# Mutating an antibody against a DUF721 domain-containing protein

The target is a DUF721 domain-containing protein from Chlamydiota: MGKPYSRTPRYYDGTGVTTHRINDLLPDVLSKIGEVYQQRSDLILTMWPSIIGPKLAAMTQAVSFSEGVLVVKVKNSTLYSLLSQNDKPRILSQLRQKFPHVEIKTISFRIG

The starting antibody Fv, numbered sequentially along each chain, is: VH: QVQLVQSGAELKKPGSSVKVSCKASGYNFLSNVINWVKQAPGQGLEWIGRILPDLDLIHYNQDFKDKATLTVDKSTNTAYMELSSLRSEDTAVYYCARGKYYISADWGQGTLVTVSS VL: DIQMTQSPSTLSASVGDRVTITCKASENVGDILSWYQQKPGKAPKLLIYGASKLHTGVPSRFSGSGSGTDFTLTISSLQPDDFATYYCGQNNNFPLTFGQGTKVEVK

Predicted structure:
Amino acid sequence: MGKPYSRTPRYYDGTGVTTHRINDLLPDVLSKIGEVYQQRSDLILTMWPSIIGPKLAAMTQAVSFSEGVLVVKVKNSTLYSLLSQNDKPRILSQLRQKFPHVEIKTISFRIG
Amino acid sequence: QVQLVQSGAELKKPGSSVKVSCKASGYNFLSNVINWVKQAPGQGLEWIGRILPDLDLIHYNQDFKDKATLTVDKSTNTAYMELSSLRSEDTAVYYCARGKYYISADWGQGTLVTVSS
Amino acid sequence: DIQMTQSPSTLSASVGDRVTITCKASENVGDILSWYQQKPGKAPKLLIYGASKLHTGVPSRFSGSGSGTDFTLTISSLQPDDFATYYCGQNNNFPLTFGQGTKVEVK
């Protein structure tokens, strides 16, 4: 039974080949999307000092960004109150403007 | 009840300095930002800077960094703004205001500083 | 620095009129915008914060809208107490900046 063996092109009209190549490329595309997302997450952490400014950066540390939540450690309880109760909307607005393609839901300030 | 009471009007000569006070009561002075705002006669509002008293953490408007010095006296719950090298352009009413962003900023009554030769 | 431009500079109106004041920011300020009322010889008084949130004790005839760069303060039915100068102010970026003011005066 070798009849369809030589007659059946793998990608007739390019459709079979195109479909197979699309399926072969899908894992690579998903991997690249994951890499871009991870790089943008790391960039947010690295860019925290420039967003918050040098005076506040010296007393804070951006420690993680996951599922839209940026976690920031704050060394002083008075500064925690300032950031959480007074400055948070401004900082969140600036983050969203700087990273318009990243969903930033909120900032979680923690003392530590 | 929140109150910000400022020092009285000042008449100054060019080249001198002035220190305006803002005594706070009715809230936690140490953990709340005090803003300073200039309003020249017939003009709008211009932000000078803010200070967080507990940490002496100051943000200046760059236009005022060589003109204004913000300080606090924690023992008397009093904020100060000193203006140096006074010129006629420094003639204005100066306000202190509590810096609550989503709640009304409580404002002092204003201090008129007049600079004339 | 973010420049805030208000329109109009002066507005003549009668009691009962609907008054609209606009404020344009030179850069995106999100919704980090406040509106203030000032009467001669008095300190400014907060009306609206967060672009649209009414400060405690402010009459409901005042409302705010907008985000980004374009903002509006509306007084639905002007009262005698509302003749004053109005300022917008952004707290999104340092330095904090204000519009030049809009004087609402008796027609």

Every structure and binding effect described here is a computed prediction, not a measurement.

## Lysine in place of heavy Arg50

Where does lysine in place of heavy Arg50 land relative to the starting design? Far below it in predicted binding. In CDR-H2, the arginine forms a salt bridge with target Asp87, despite lying near the like-charged target Arg90. With lysine, the complex cannot be modelled reliably. Positive charge alone seems insufficient, perhaps because the site needs arginine's reach and flat guanidinium group. The starting design remains the running best.

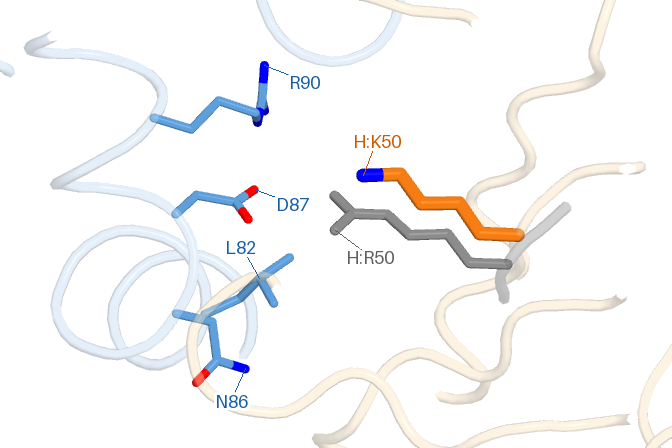
Lysine (orange) replaces heavy Arg50 (gray), with target Leu82, Asn86, Asp87 and Arg90 in blue. These views use one predicted model apiece and draw its polar contacts as dashes; only those that persist from model to model count as bonds in the text.

## Asparagine in place of heavy Tyr101

Does asparagine in place of heavy Tyr101 give a poorer binder? No, the predicted binding is equivalent. This CDR-H3 position keeps its backbone hydrogen bond to target Asn86 and adds one to the backbone of target Gln85, while heavy Tyr102 gains a backbone bond to Asn86. The extra bonds bring no clear benefit, and Tyr101 stays.

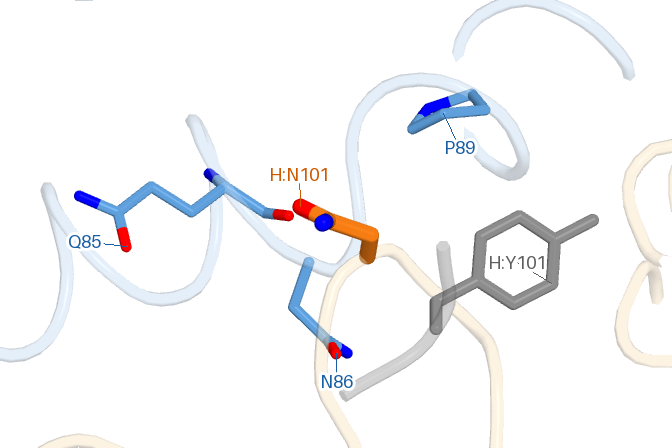
Asparagine replaces heavy Tyr101 near target Gln85, Asn86 and Pro89.

## Leucine in place of light Phe94

How does leucine in place of light Phe94 affect the binder? It is predicted to underperform the running best by a wide margin. The CDR-L3 phenylalanine rests against target Arg90, whereas the leucine variant yields no trustworthy binding arrangement. Aromatic rings pair well with arginine's charged group, which may be why a merely hydrophobic substitute falls short. Phe94 stays.

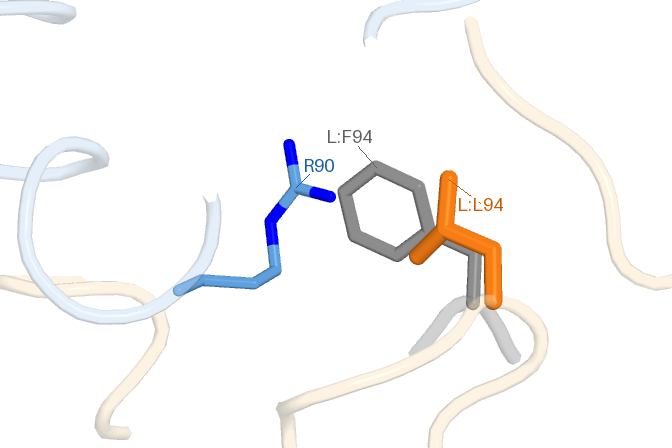
Leucine replaces light Phe94 beside target Arg90.

## Proline in place of heavy Ile58

Does proline in place of heavy Ile58 make a better binder? No, the prediction is for a far worse one. Ile58, in CDR-H2, makes a backbone hydrogen bond to target Lys55, and with proline the antibody's placement becomes uncertain. Proline lacks an amide hydrogen and restricts backbone angles, so it may distort this stretch. The mutation is dropped.

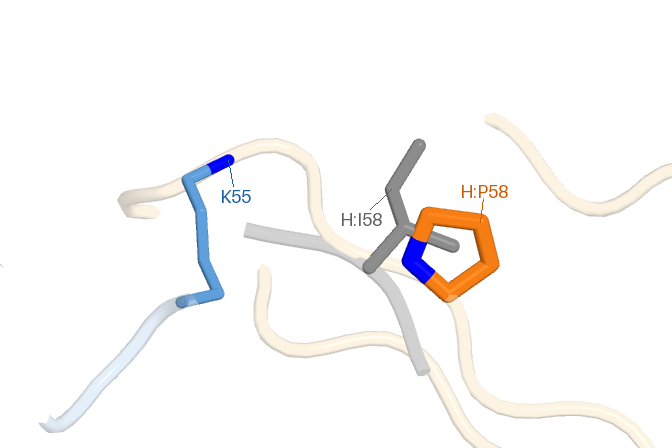
Proline replaces heavy Ile58 near target Lys55.

## Threonine in place of light Asn28

Is threonine in place of light Asn28 neutral for binding? Yes, according to the prediction. Either residue at this CDR-L1 position lies against target Gln97 and makes a backbone hydrogen bond to it, which probably explains the tolerance. Light Ile32 loses its packing against target Arg90 at no evident cost. The running best keeps Asn28.

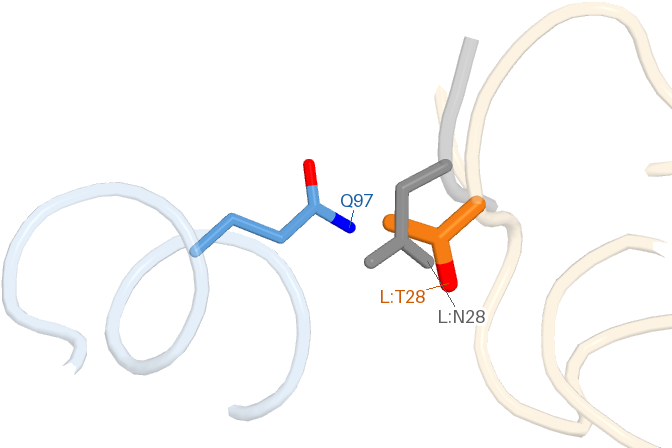
Threonine replaces light Asn28 beside target Gln97.

## Glycine in place of heavy Tyr102

Should glycine in place of heavy Tyr102 be considered a downgrade? No, it is a predicted upgrade. The tyrosine leans on target Pro89. Glycine gives up that contact and instead hydrogen-bonds to target Asn86, including backbone to backbone. Removing the ring plausibly lets CDR-H3 settle against the target helix. Gly102 is carried forward in the new running best.

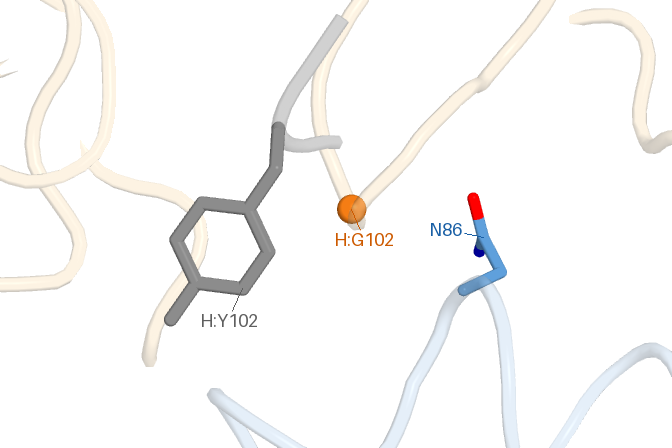
Glycine replaces heavy Tyr102 near target Asn86, with the old binder laid onto the new pose.

## Tyrosine in place of heavy Leu52

Where does tyrosine in place of heavy Leu52 land relative to the running best? On par, as modelled. The CDR-H2 leucine touches target Thr78 and Leu82, while tyrosine keeps Leu82 and hydrogen-bonds to target Asp87. Heavy Val33 now meets target Asn86, and heavy Leu55 shifts from target Asn76 to Met59. However, hydrogen bonds from heavy Asp54 to Thr78 and from the heavy Lys100 backbone to Asn86 disappear. Gains and losses appear to cancel, and Leu52 stays.

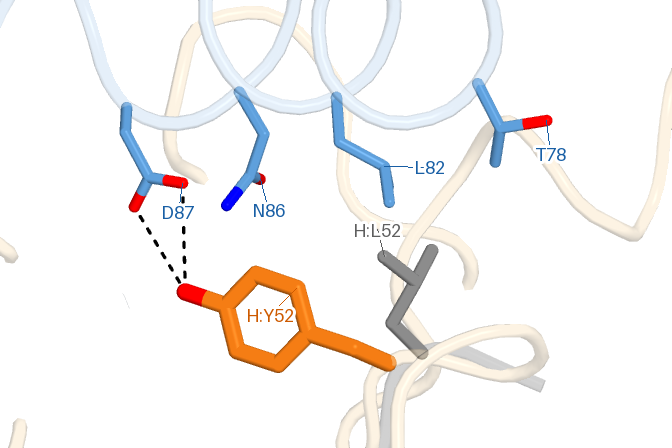
Tyrosine replaces heavy Leu52 among target Thr78, Leu82, Asn86 and Asp87.

## Tyrosine in place of heavy Arg50

Is the variant with tyrosine in place of heavy Arg50 a poorer binder? Yes, it is predicted to be much poorer. No dependable model of the complex emerges, and an uncharged ring cannot reproduce the salt bridge to target Asp87. Together with the lysine trial, this suggests that both arginine's charge and its shape matter. Arg50 stays.

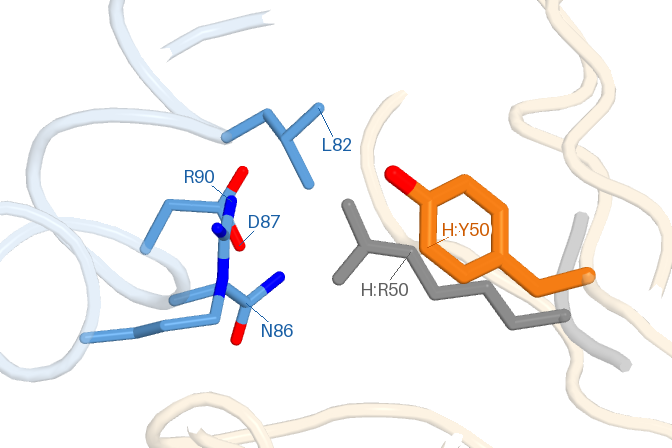
Tyrosine replaces heavy Arg50 near target Leu82, Asn86, Asp87 and Arg90.

## Valine in place of light Ile32

How does valine in place of light Ile32 compare with the running best? It is expected to outperform it. In CDR-L1, isoleucine sits against target Pro89, Arg90 and Ser93. Valine, one carbon smaller, keeps Pro89 and Arg90, and heavy Val33 gains contact with target Leu82. The trimmed side chain may let the antibody seat more comfortably. Val32 joins the running best.

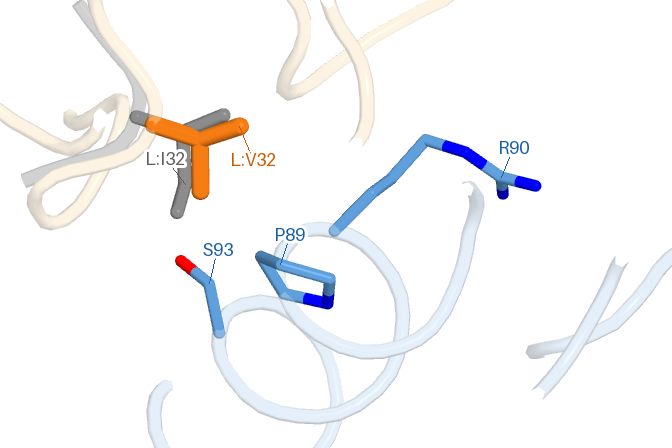
Valine replaces light Ile32 beside target Pro89, Arg90 and Ser93.

## Methionine in place of light Val32

Does methionine in place of light Val32 improve the binder? No, predicted binding gets worse. Methionine retains the contact with target Pro89 but not Arg90. Heavy Val33 also parts from target Leu82, and light Asn28 loses its backbone hydrogen bond to target Gln97. Since valine beats both larger residues, this spot seems to prefer a compact side chain. Val32 stays.

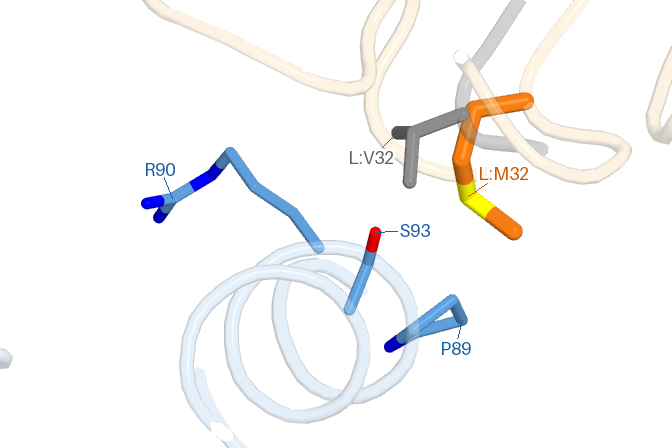
Methionine replaces light Val32 beside target Pro89, Arg90 and Ser93.

## Glycine in place of light Asn91

Is glycine in place of light Asn91 a neutral change? No, it is computed to be beneficial. This CDR-L3 position only grazes target Arg90 before and after, so its own contacts do not explain the gain. Elsewhere, heavy Leu55 comes against target Thr78 and heavy His59 against target Lys55, while light Val32 loses its Arg90 contact. The benefit may come from a small shift across the interface. Gly91 is carried forward.

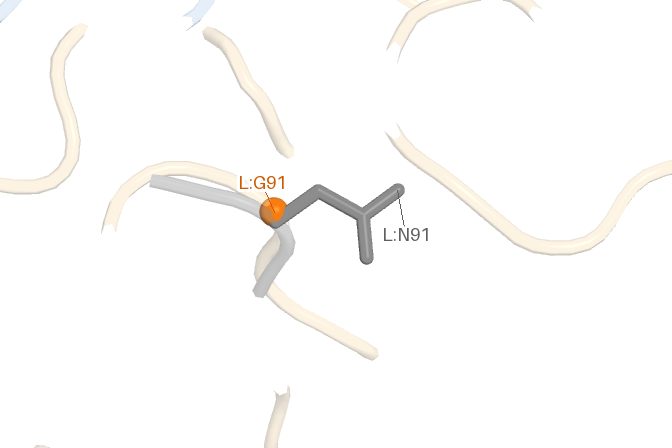
Glycine replaces light Asn91, with no target residue close enough to be drawn.

## Glutamate in place of light Asn93

Should glutamate in place of light Asn93 count as a downgrade? No, the prediction is essentially a lateral move. An acid near target Arg90 might look attractive, but both residues at this CDR-L3 position make only glancing contact with it and with target Gln94. Light Asn92 gains a hydrogen bond to target Gln97 without apparent benefit. Asn93 stays.

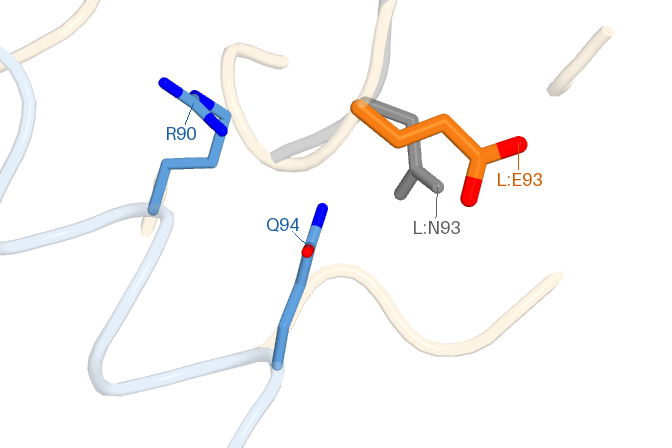
Glutamate replaces light Asn93 near target Arg90 and Gln94.

## Threonine in place of heavy Ser31

Where does threonine in place of heavy Ser31 leave the design? Level with the running best in predicted binding. The CDR-H1 serine just skims target Thr78, Ser81 and Leu82, whereas threonine, with its extra methyl group, settles against Thr78. Heavy Leu55 and Leu57 also pick up target Asn76 and Met59, respectively. This added packing seems to count for little, and Ser31 stays.

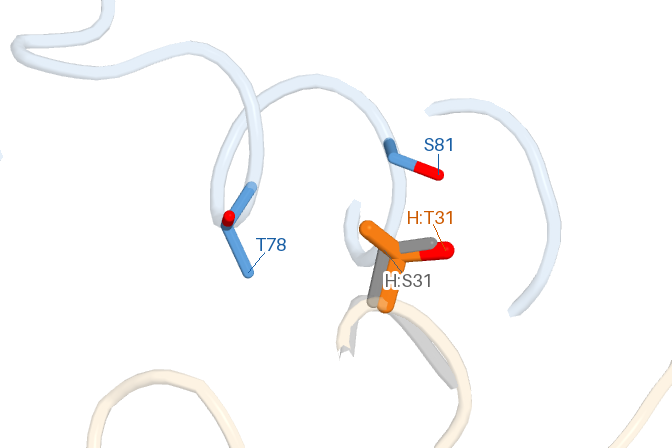
Threonine replaces heavy Ser31 near target Thr78 and Ser81.

## Aspartate in place of heavy Gly99

Does aspartate in place of heavy Gly99 give a poorer binder? Yes, as modelled. The CDR-H3 glycine hardly reaches target Asn86, and aspartate forms a hydrogen bond to it. But heavy Lys100 and Gly102 lose their backbone bonds to that same residue, and heavy Val33 loses target Leu82. The new side chain apparently displaces a better arrangement, and the mutation is dropped.

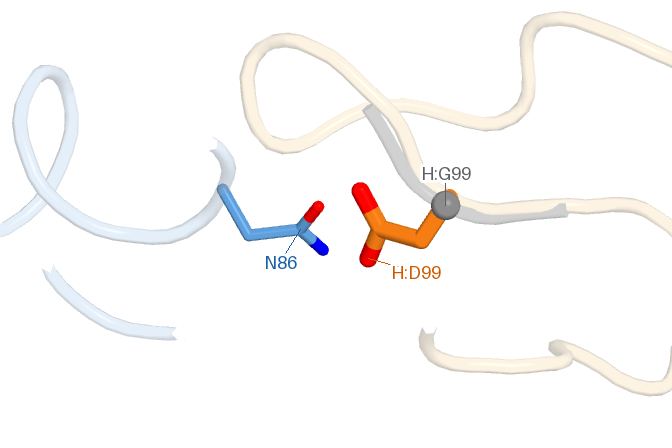
Aspartate replaces heavy Gly99 beside target Asn86.

## Methionine in place of heavy Leu52

How does methionine in place of heavy Leu52 affect binding? It is predicted to match the running best. Methionine holds on to target Leu82 and trades target Thr78 for Leu56, while heavy Leu55 loses Thr78 and heavy His59 loses target Lys55. Leucine, tyrosine and methionine all reach Leu82, which may be this position's main job. Leu52 stays.

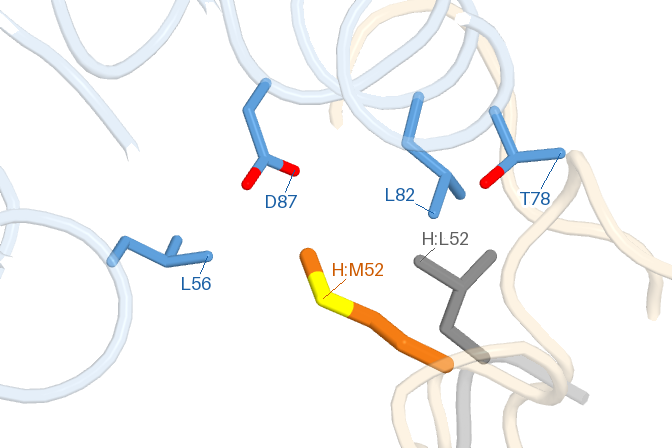
Methionine replaces heavy Leu52 among target Leu56, Thr78, Leu82 and Asp87.

## What the target wants from a binder

The best design overall carries glycine in place of heavy Tyr102, valine in place of light Ile32 and glycine in place of light Asn91. It is predicted to bind far better than the start, with a confidently modelled interface.

Its sequence is: VH: QVQLVQSGAELKKPGSSVKVSCKASGYNFLSNVINWVKQAPGQGLEWIGRILPDLDLIHYNQDFKDKATLTVDKSTNTAYMELSSLRSEDTAVYYCARGKYGISADWGQGTLVTVSS VL: DIQMTQSPSTLSASVGDRVTITCKASENVGDVLSWYQQKPGKAPKLLIYGASKLHTGVPSRFSGSGSGTDFTLTISSLQPDDFATYYCGQGNNFPLTFGQGTKVEVK

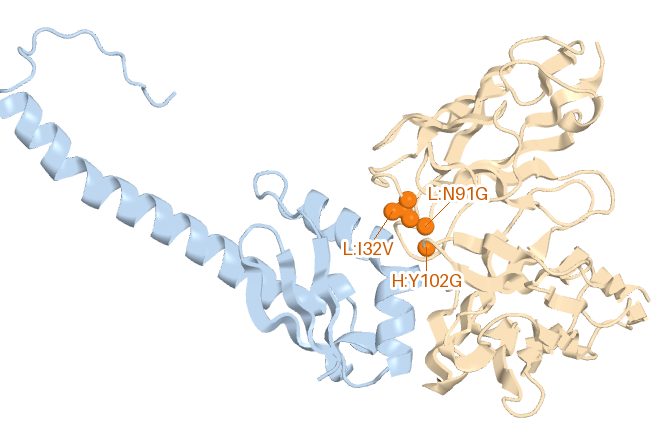
The final complex shows the target in pale blue and the binder in pale orange, with side chains that differ from the start as orange spheres.

On this mostly helical site, the predictions most strongly favor arginine at heavy 50 for target Asp87, phenylalanine at light 94 for target Arg90, and a backbone at heavy 58 that can bond to target Lys55. They also favor small residues: glycines at heavy 99 and 102, where the CDR-H3 backbone engages target Asn86, valine at light 32 against target Pro89, and glycine at light 91.

Around these, heavy 52 accepts several bulky side chains against target Leu82, and light 28 takes asparagine or threonine beside target Gln97. Heavy Asp54 bonds to target Thr78 and light Asn92 to target Ser93 and Gln94, while heavy Val33, Leu55, Leu57 and His59 add packing, though no trial mutates these positions.

The predictions argue against lysine or tyrosine at heavy 50, leucine at light 94, proline at heavy 58, methionine at light 32 and aspartate at heavy 99. Extra contacts often change little here, and every predicted improvement comes from making a side chain smaller.